The target is the cupin type-1 domain-containing protein from a Gammaproteobacteria bacterium, and the binder is a 76-residue minibinder.

Target sequence: MKNIKPFLRLLAGFILFSSHPVLAQYPSLPDVDQEAPLDNSVTISREMLVAAFRRASVEDIATTRMLEGGEFNINIRHLENITPENMTFLNHPDTIDLWIVQEGSGTVITGGDTVNGVHQGGTEQFISVGYMVFIPAGVPHGIKESSAITWFNIRFPEHRN
Starting binder sequence: SDLEIKVKVEKIGDNRAKVKIQFVFSPGDPATFKVPPFDLDDDVTITFRVHKENGKRVLDLEFTYELDSDEVDELI

Backbone model:
Amino acid sequence: MKNIKPFLRLLAGFILFSSHPVLAQYPSLPDVDQEAPLDNSVTISREMLVAAFRRASVEDIATTRMLEGGEFNINIRHLENITPENMTFLNHPDTIDLWIVQEGSGTVITGGDTVNGVHQGGTEQFISVGYMVFIPAGVPHGIKESSAITWFNIRFPEHRN
Amino acid sequence: SDLEIKVKVEKIGDNRAKVKIQFVFSPGDPATFKVPPFDLDDDVTITFRVHKENGKRVLDLEFTYELDSDEVDELI
């Protein structure tokens, strides 16, 4: 009589079943050494986009670079827990920014000036999914307040030779 | 920089749409505006192309994705 085998197989099945919860959440992010060409198309797959936005949000990664160099850059930007007290301002003297909000919401400030290390003025605008923000080269910008926001950040060099 | 935005939506097949957004950049002030978003919950593939037309830098953004019948009606 060989009825002992079902008990041992149940123990092995239990170990196998409990040791493999889903580990794969999204595909690997692309290598950032791709260069953006002029006059040619660049396609980013849905799997890569979903993976980048999910990882940025889940792991709180501020910048995920998808395409860099050449004629334009594409990255994913993510910020969490931004208040007026911890916000920062950026200014790209040679780069045009186009933001496309994909997740979350916040208040963007564009323009203004820094006086004695303190930013003053500018235009405030609430932004959420479906908003775009166009920021010319040399214009200060920052997120003033947000619990979480993630946007597609397309950058163009404003080369003036 | 001034920004001109052109949006074209074209139904292709029963449950697919093609959205093309063209950004034409000129010197101007910053702007915030609302356009149809590409929703990552949909089946989206995005193509980017940067080129110059008449001395201006132009970004072409194109996505083709599958929609249910309610989403297609809303886009049109």

Every structure and every binding outcome described here was computed from models; nothing has been measured in the laboratory.

### Variant 1: Ala31Gly + Thr32Ile + Pro37Arg

The first two substitutions fell in the binder's third strand, the last in the loop after it. Ala31 formed a backbone-to-backbone hydrogen bond with the target's Phe134, Thr32 lay against the target's Gln125 and Tyr131, and Pro37 touched the target's Val129 and Gly130. Benchmarked against the starting design, which was the first current lead, this variant was predicted to rank equally for binding, so the lead stood. Gly31 kept the backbone bond, and Ile32 added contact with the target's Val133, but Arg37 had no steady partner. The extra hydrophobic contact at 32 may have offset what was lost at 37.

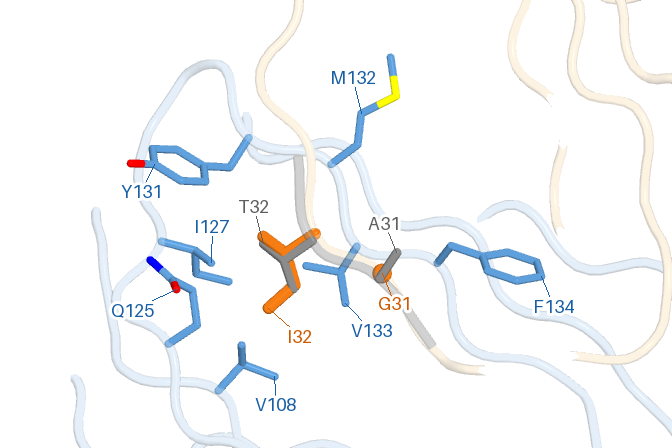
Thr32Ile and Ala31Gly, with the old side chains in gray, the new ones in orange and the target's residues, including Gln125, Tyr131, Val133 and Phe134, in blue. Only one of the repeated predictions is pictured each time, with dashes for its possible hydrogen bonds; only those that persist from model to model count as bonds in the text.

### Variant 2: Ser1Trp + Leu40Trp + Asp42Tyr

All three positions lie in loops. Ser1 had no steady contact, Leu40 rested on the target's Leu49 and Phe53, and Asp42 made a hydrogen bond through its backbone to the target's Arg46. Computed scoring placed the variant level with the current lead, which was kept. Trp1 still touched nothing steadily. Trp40 reached the target's Val50, Phe53 and Gln102 and took over the backbone bond to Arg46, while Tyr42 only grazed that arginine. The near-even exchange of contacts is consistent with the predicted tie.

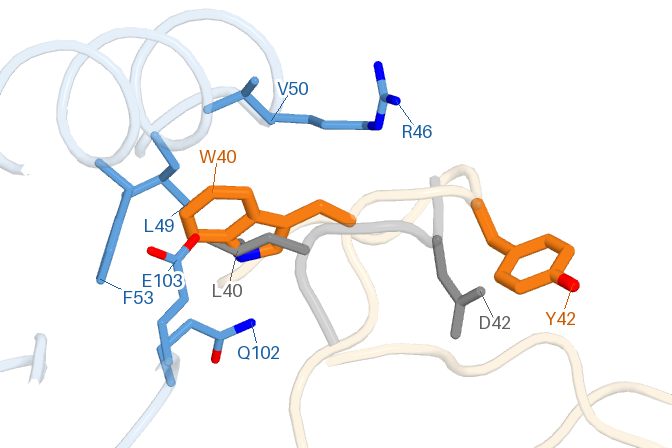
Leu40Trp and Asp42Tyr beside the target's Arg46, Leu49, Val50, Phe53 and Gln102.

### Variant 3: Asp29Leu + Phe33Met

Asp29, in a loop, came only lightly near the target's Phe134 and Pro136. Phe33, in strand 3, paired backbone to backbone with the target's Met132 and also covered it with its side chain. In silico, the variant's affinity was on par with that of the current lead, and neither substitution was carried forward. Leu29 remained a marginal neighbor of the same two residues, and Met33 preserved both of Phe33's interactions. Phenylalanine and methionine are both large and hydrophobic, which probably explains why the contacts at 33 survived.

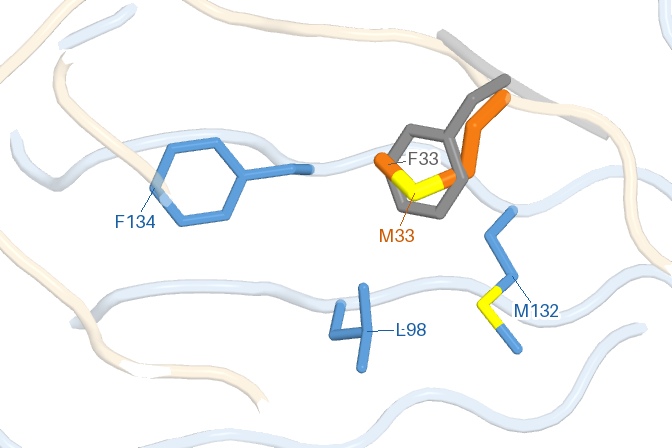
Phe33Met next to the target's Leu98, Met132 and Phe134.

### Variant 4: Phe38Leu + Thr47Ser

Phe38, in the loop before strand 4, lay against the target's Ile100, Gln102 and Phe152 and bonded through its backbone to Gln102. Thr47, in strand 4, touched the target's Ser41 and hydrogen-bonded to Thr43. The most reasonable reading of the prediction was no real difference in affinity, and the lead again stayed put. Leu38 kept the backbone bond and Phe152 but lost its side-chain contact with Ile100 and Gln102. Ser47 kept the bond to Thr43, as might be expected of another small hydroxyl side chain.

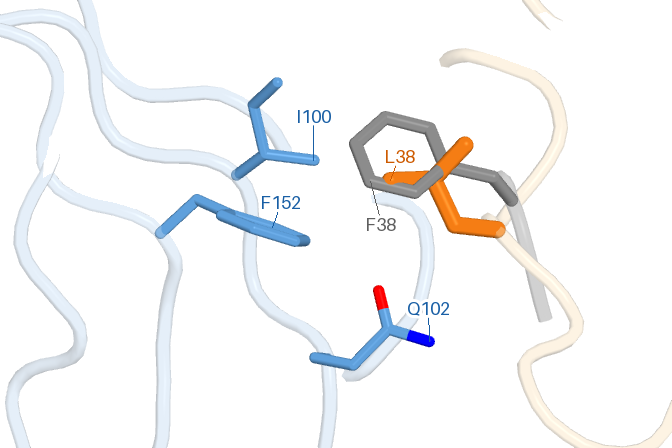
Phe38Leu among the target's Ile100, Gln102 and Phe152.

### Variant 5: Phe25Pro + Arg49Lys

Phe25, in a loop, contacted the target's Ile96, Phe134 and Phe156. Arg49, in strand 4, used its side chain to hydrogen-bond to the backbone of the target's Asp39. The variant was predicted to leave the binder better able to bind the target, and both substitutions entered the new current lead. Pro25 held on to Ile96 and Phe156 but not Phe134, which the binder's Phe23 now met instead. Lys49 lay along the target's Asp39 and Ser41. These contacts do not clearly explain the gain, and the pair was not separated.

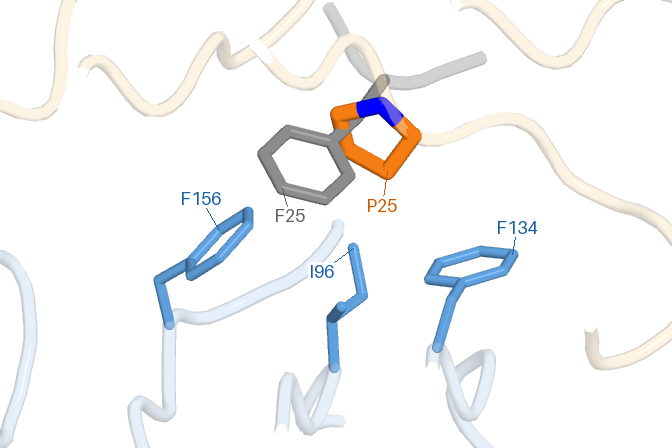
Phe25Pro near the target's Ile96, Phe134 and Phe156.

### Variant 6: Leu40Ala

In the new lead, Leu40 sat against the target's Leu49, Val50 and Phe53, and its backbone bonded to the target's Arg46. Benchmarked against that lead, the Leu40Ala variant was predicted to rank lower for binding and was set aside. Ala40 merely brushed Val50, and the backbone bond was gone. Because this was the only substitution, the predicted loss belongs to position 40. The likely reason is size: alanine is too small to cover the hydrophobic surface that leucine had covered.

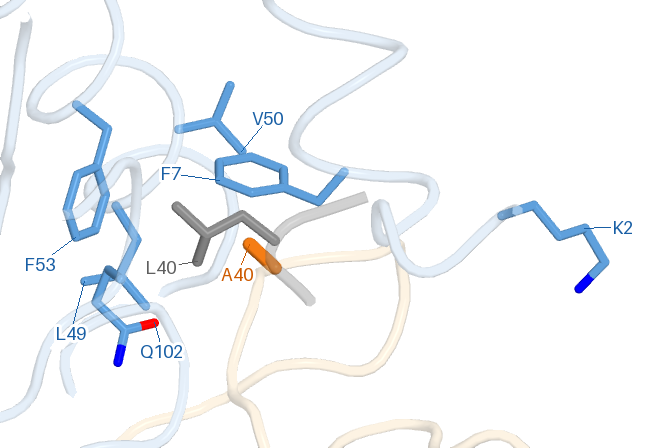
Leu40Ala beside the target's Leu49, Val50, Phe53 and Gln102.

### Variant 7: Thr45Leu

Thr45, in strand 4, had only slight contact with the target's Thr43 and Ile44. Computed scoring of Thr45Leu placed it below the current lead, which therefore remained. Leu45 gained a firmer contact with Thr43, and the binder's Asp41 picked up a backbone bond to the target's Arg46. Neither change accounts for the predicted loss. The lesson is a caution: a larger side chain with more contact is not automatically a better one.

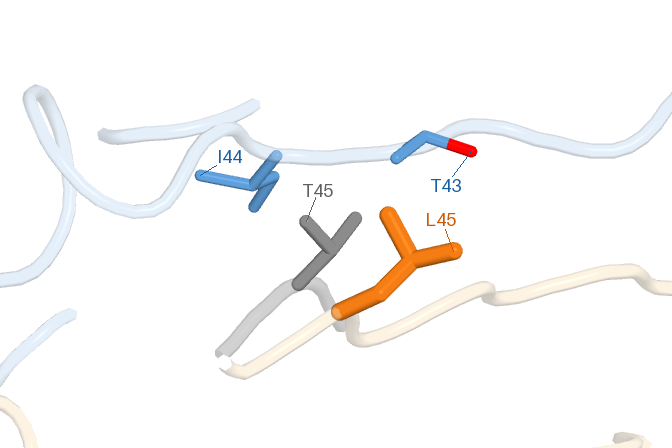
Thr45Leu near the target's Thr43 and Ile44.

### Variant 8: Asp43Leu + Lys52Arg

Asp43, in a loop, only skimmed the target's Arg46. Lys52, at the far end of strand 4, touched the target's Leu38 and hydrogen-bonded to Asn161. In silico, the variant's affinity improved over that of the current lead, and both substitutions were retained. Leu43 bonded through its backbone to Arg46, a role Asp42 gave up. Arg52 kept Leu38 and Asn161 and formed a salt bridge with the target's Glu71. That pairing of opposite charges may have helped, though the two substitutions were not tested apart.

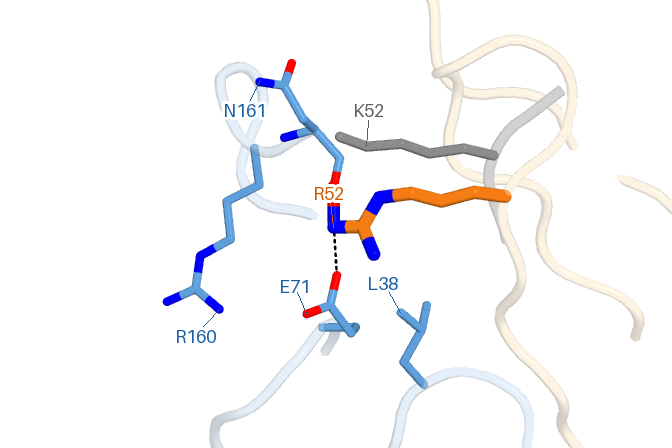
Lys52Arg with the target's Leu38, Glu71, Arg160 and Asn161.

### Variant 9: Phe48Val + His51Arg + Arg57Ser

Phe48, in strand 4, paired backbone to backbone with the target's Val42 and lay on Ile44, Phe72 and Ile74. His51, in the same strand, scarcely met the target's Leu38 and Asp39. Arg57, in strand 5, rested on the target's Arg160 and hydrogen-bonded to the backbones of Pro157 and Arg160. The prediction read as a probable gain in affinity, and the trio became part of the new lead. Val48 kept its backbone pairing and touched Phe72, Ile74 and Ile154. Arg51 settled against Asp39. Ser57 hydrogen-bonded to Arg160 and to the backbone of Pro157, paired with Glu158 and touched Phe156. Removing a positive charge beside Arg160 may have contributed, but no single substitution can be credited.

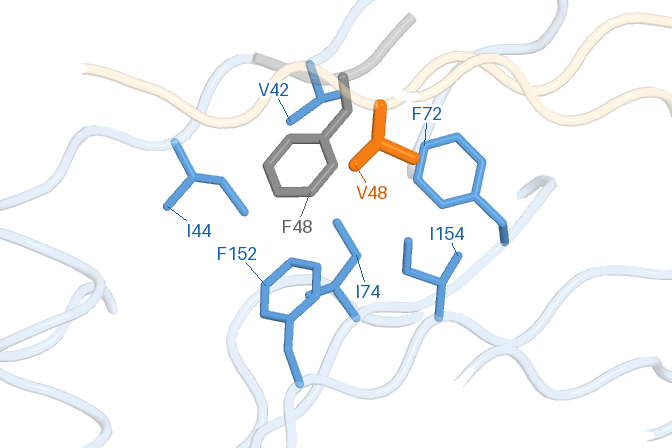
Phe48Val among the target's Val42, Ile44, Phe72, Ile74, Phe152 and Ile154.

### Variant 10: Asp29Lys + Ile46Leu + Arg52Glu

Asp29 was still a marginal neighbor of the target's Phe134 and Pro136. Ile46, in strand 4, paired with the backbone of the target's Ile44 and lay on Leu49. Arg52 touched the target's Leu38, Arg160 and Asn161 and made hydrogen bonds to Asp39 and Asn161. The variant was predicted to leave the binder just as able to bind the target, so the lead did not change. Lys29 behaved as Asp29 had, Leu46 added contact with Phe152, and Glu52 kept only Arg160. The hydrophobic contact gained at 46 may have balanced the contacts lost at 52.

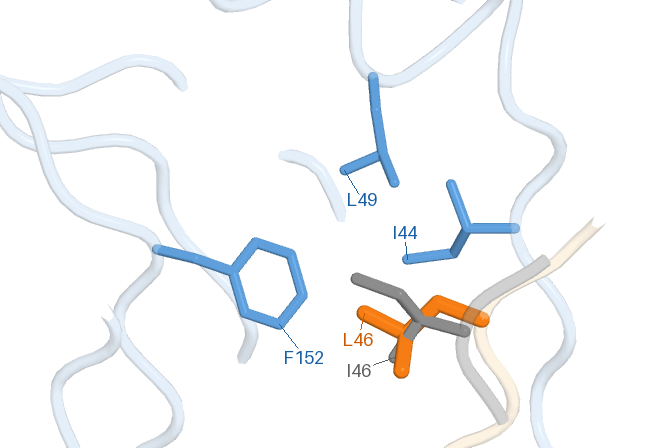
Ile46Leu beside the target's Ile44, Leu49 and Phe152.

### Variant 11: Lys49Asp

Lys49, in strand 4, lay across the target's Asp39, Asn40 and Ser41. Benchmarked against the current lead, the Lys49Asp variant was predicted to rank equally for binding, and Lys49 was kept. Asp49 retained only Ser41. Placing a negative charge near the target's Asp39 might have been expected to hurt, yet no penalty was predicted. This suggests that the lysine's contacts contributed little.

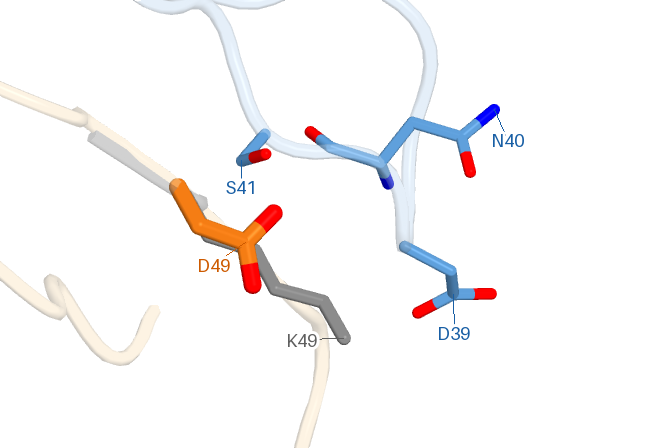
Lys49Asp near the target's Asp39, Asn40 and Ser41.

### Variant 12: Ser26Asn + Val44Leu

Ser26, in a loop, was loosely placed near the target's Phe134, Pro136 and Glu158. Val44, at the start of strand 4, paired backbone to backbone with the target's Arg46. Computed scoring placed the variant below the current lead, and both substitutions were dropped. Asn26 lost its slight contacts, while Leu44 kept the backbone pairing. Elsewhere, the binder's Pro25 parted from the target's Phe156, and Arg52 exchanged a backbone bond to Asp39 for a salt bridge with Glu71. These mixed changes do not identify a cause.

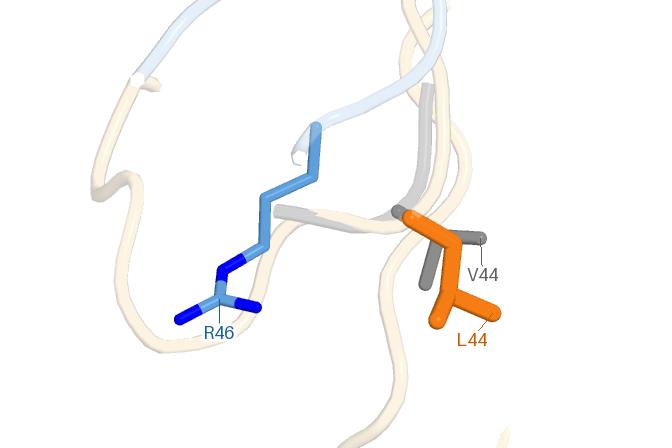
Val44Leu next to the target's Arg46.

### Variant 13: Pro30Phe + Val48Thr

Pro30, in the loop before strand 3, nestled against the target's Thr110, Pro136 and Val139. Val48 paired with the target's Val42 and lay on Phe72, Ile74 and Ile154. In silico, the variant's affinity declined sharply relative to that of the current lead, which was retained. Phe30 lost Pro136 and Val139 and touched Thr110 and Thr123 instead. Thr48 kept every listed contact, but it brought a polar hydroxyl into hydrophobic surroundings. Either change could have contributed to the large predicted loss.

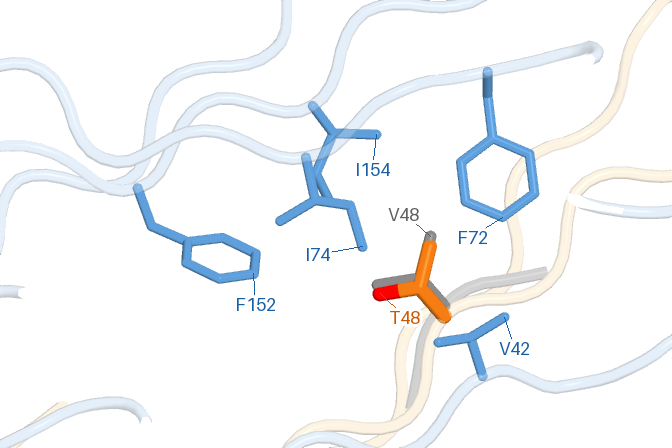
Val48Thr among the target's Val42, Phe72, Ile74, Phe152 and Ile154.

### Variant 14: Ala31Val + Lys56Arg + Leu61Ala

Ala31 paired with the backbone of the target's Phe134. Lys56, in strand 5, only grazed the target's Glu158, His159 and Arg160, while Leu61, in the same strand, covered Leu98 and Ile154. The prediction read as a probable loss in affinity, and the lead was unchanged. Val31 kept its pairing and added side-chain contact with Phe134, and Arg56 met His159. Ala61, however, had no steady contact. The lost hydrophobic cover at 61 is a plausible cause, although the trio was not dissected.

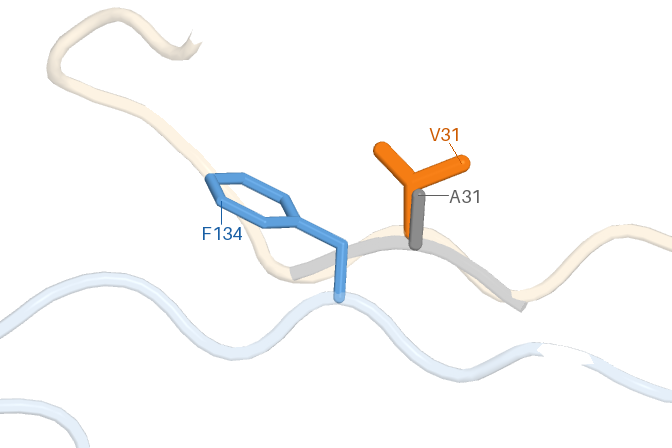
Ala31Val beside the target's Phe134.

### Variant 15: Thr32Ile + Val48Glu + Gly55His

Thr32 again lay on the target's Gln125 and Tyr131, and Val48 on Phe72, Ile74 and Ile154. Gly55, in the loop between strands 4 and 5, paired backbone to backbone with the target's Arg160. The variant was predicted to leave the binder less able to bind the target, and none of the three was adopted. Ile32 gained Ile127 and Val133, but Glu48 lost Ile154, and His55 lost its backbone bond. A charged side chain among hydrophobic residues at 48 was probably unfavorable, though its share of the loss is unknown.

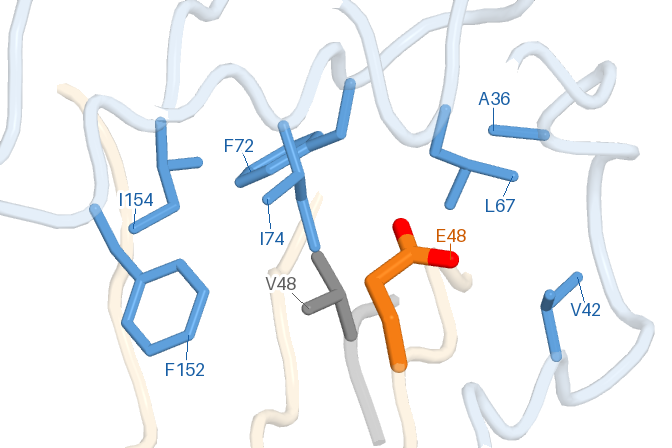
Val48Glu near the target's Val42, Leu67, Phe72, Ile74, Phe152 and Ile154.

### Variant 16: Phe38Ile

In the current lead, Phe38 touched the target's Ile100 and Gln102. Benchmarked against that lead, the Phe38Ile variant was predicted to rank higher for binding, and the substitution was accepted. Ile38 met Phe53 and Phe152 as well as Ile100 and Gln102. As the only substitution, it accounts for the predicted gain. A compact aliphatic side chain may suit this hydrophobic patch better than a bulky aromatic ring, although leucine, tried earlier alongside Thr47Ser, had brought no advantage.

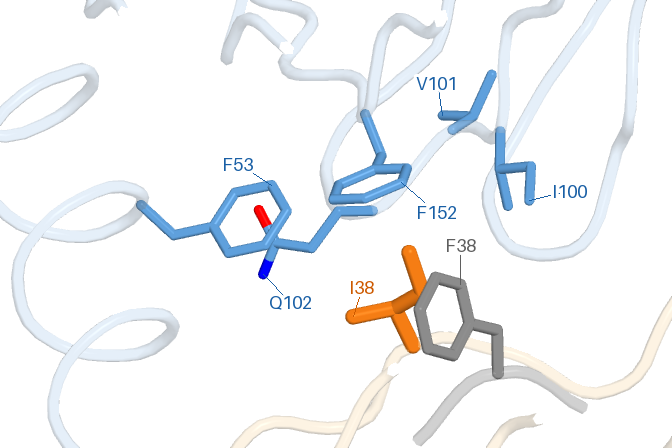
Phe38Ile among the target's Phe53, Ile100, Gln102 and Phe152.

### The final design

The last variant was the overall best, and it was predicted to bind far better than the starting design. It carries Phe25Pro, Phe38Ile, Asp43Leu, Phe48Val, Arg49Lys, His51Arg, Lys52Arg and Arg57Ser.

Final binder sequence: SDLEIKVKVEKIGDNRAKVKIQFVPSPGDPATFKVPPIDLDDLVTITVKVRRENGKSVLDLEFTYELDSDEVDELI

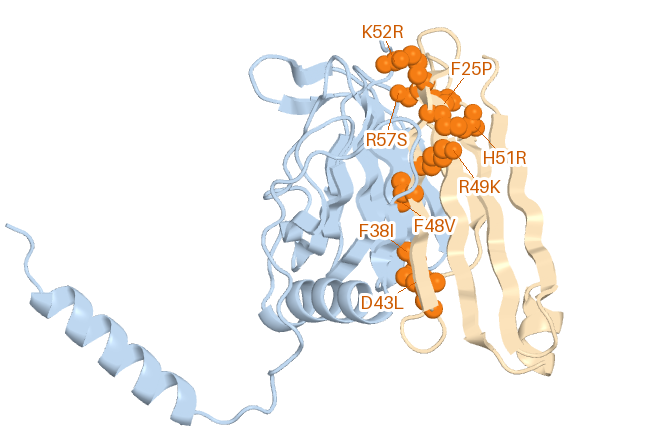
The whole final complex, with the target in pale blue, the binder in pale orange and the side chains that differ from the start shown as orange spheres.

### What this target wants from a binder

The predictions favor a hydrophobic center. Position 40 needs a large hydrophobic side chain: alanine alone was predicted to weaken binding, while tryptophan, tested in a group, held level. Position 38 favored isoleucine over phenylalanine. Position 48 appears to want valine, since threonine and glutamate both appeared in losing groups. Leucine at 61 and proline at 30 also look worth keeping, with the same doubt.

Strands 3 and 4 pair with the target's backbone, but that pairing often survived in variants predicted to be weaker, so it is not enough by itself. Side chains must suit their surroundings too.

Toward the target's Asp39, Glu71 and Arg160, polar and charged side chains are favored, with some freedom. Position 49 tolerated a reversal of charge, and serine at 57 arrived in a winning group.

The predictions advise against shrinking position 40, putting leucine at 45, or placing polar or charged groups at 48. They also warn against counting contacts as proof of improvement: leucine at 45 gained one and was still predicted to bind less well.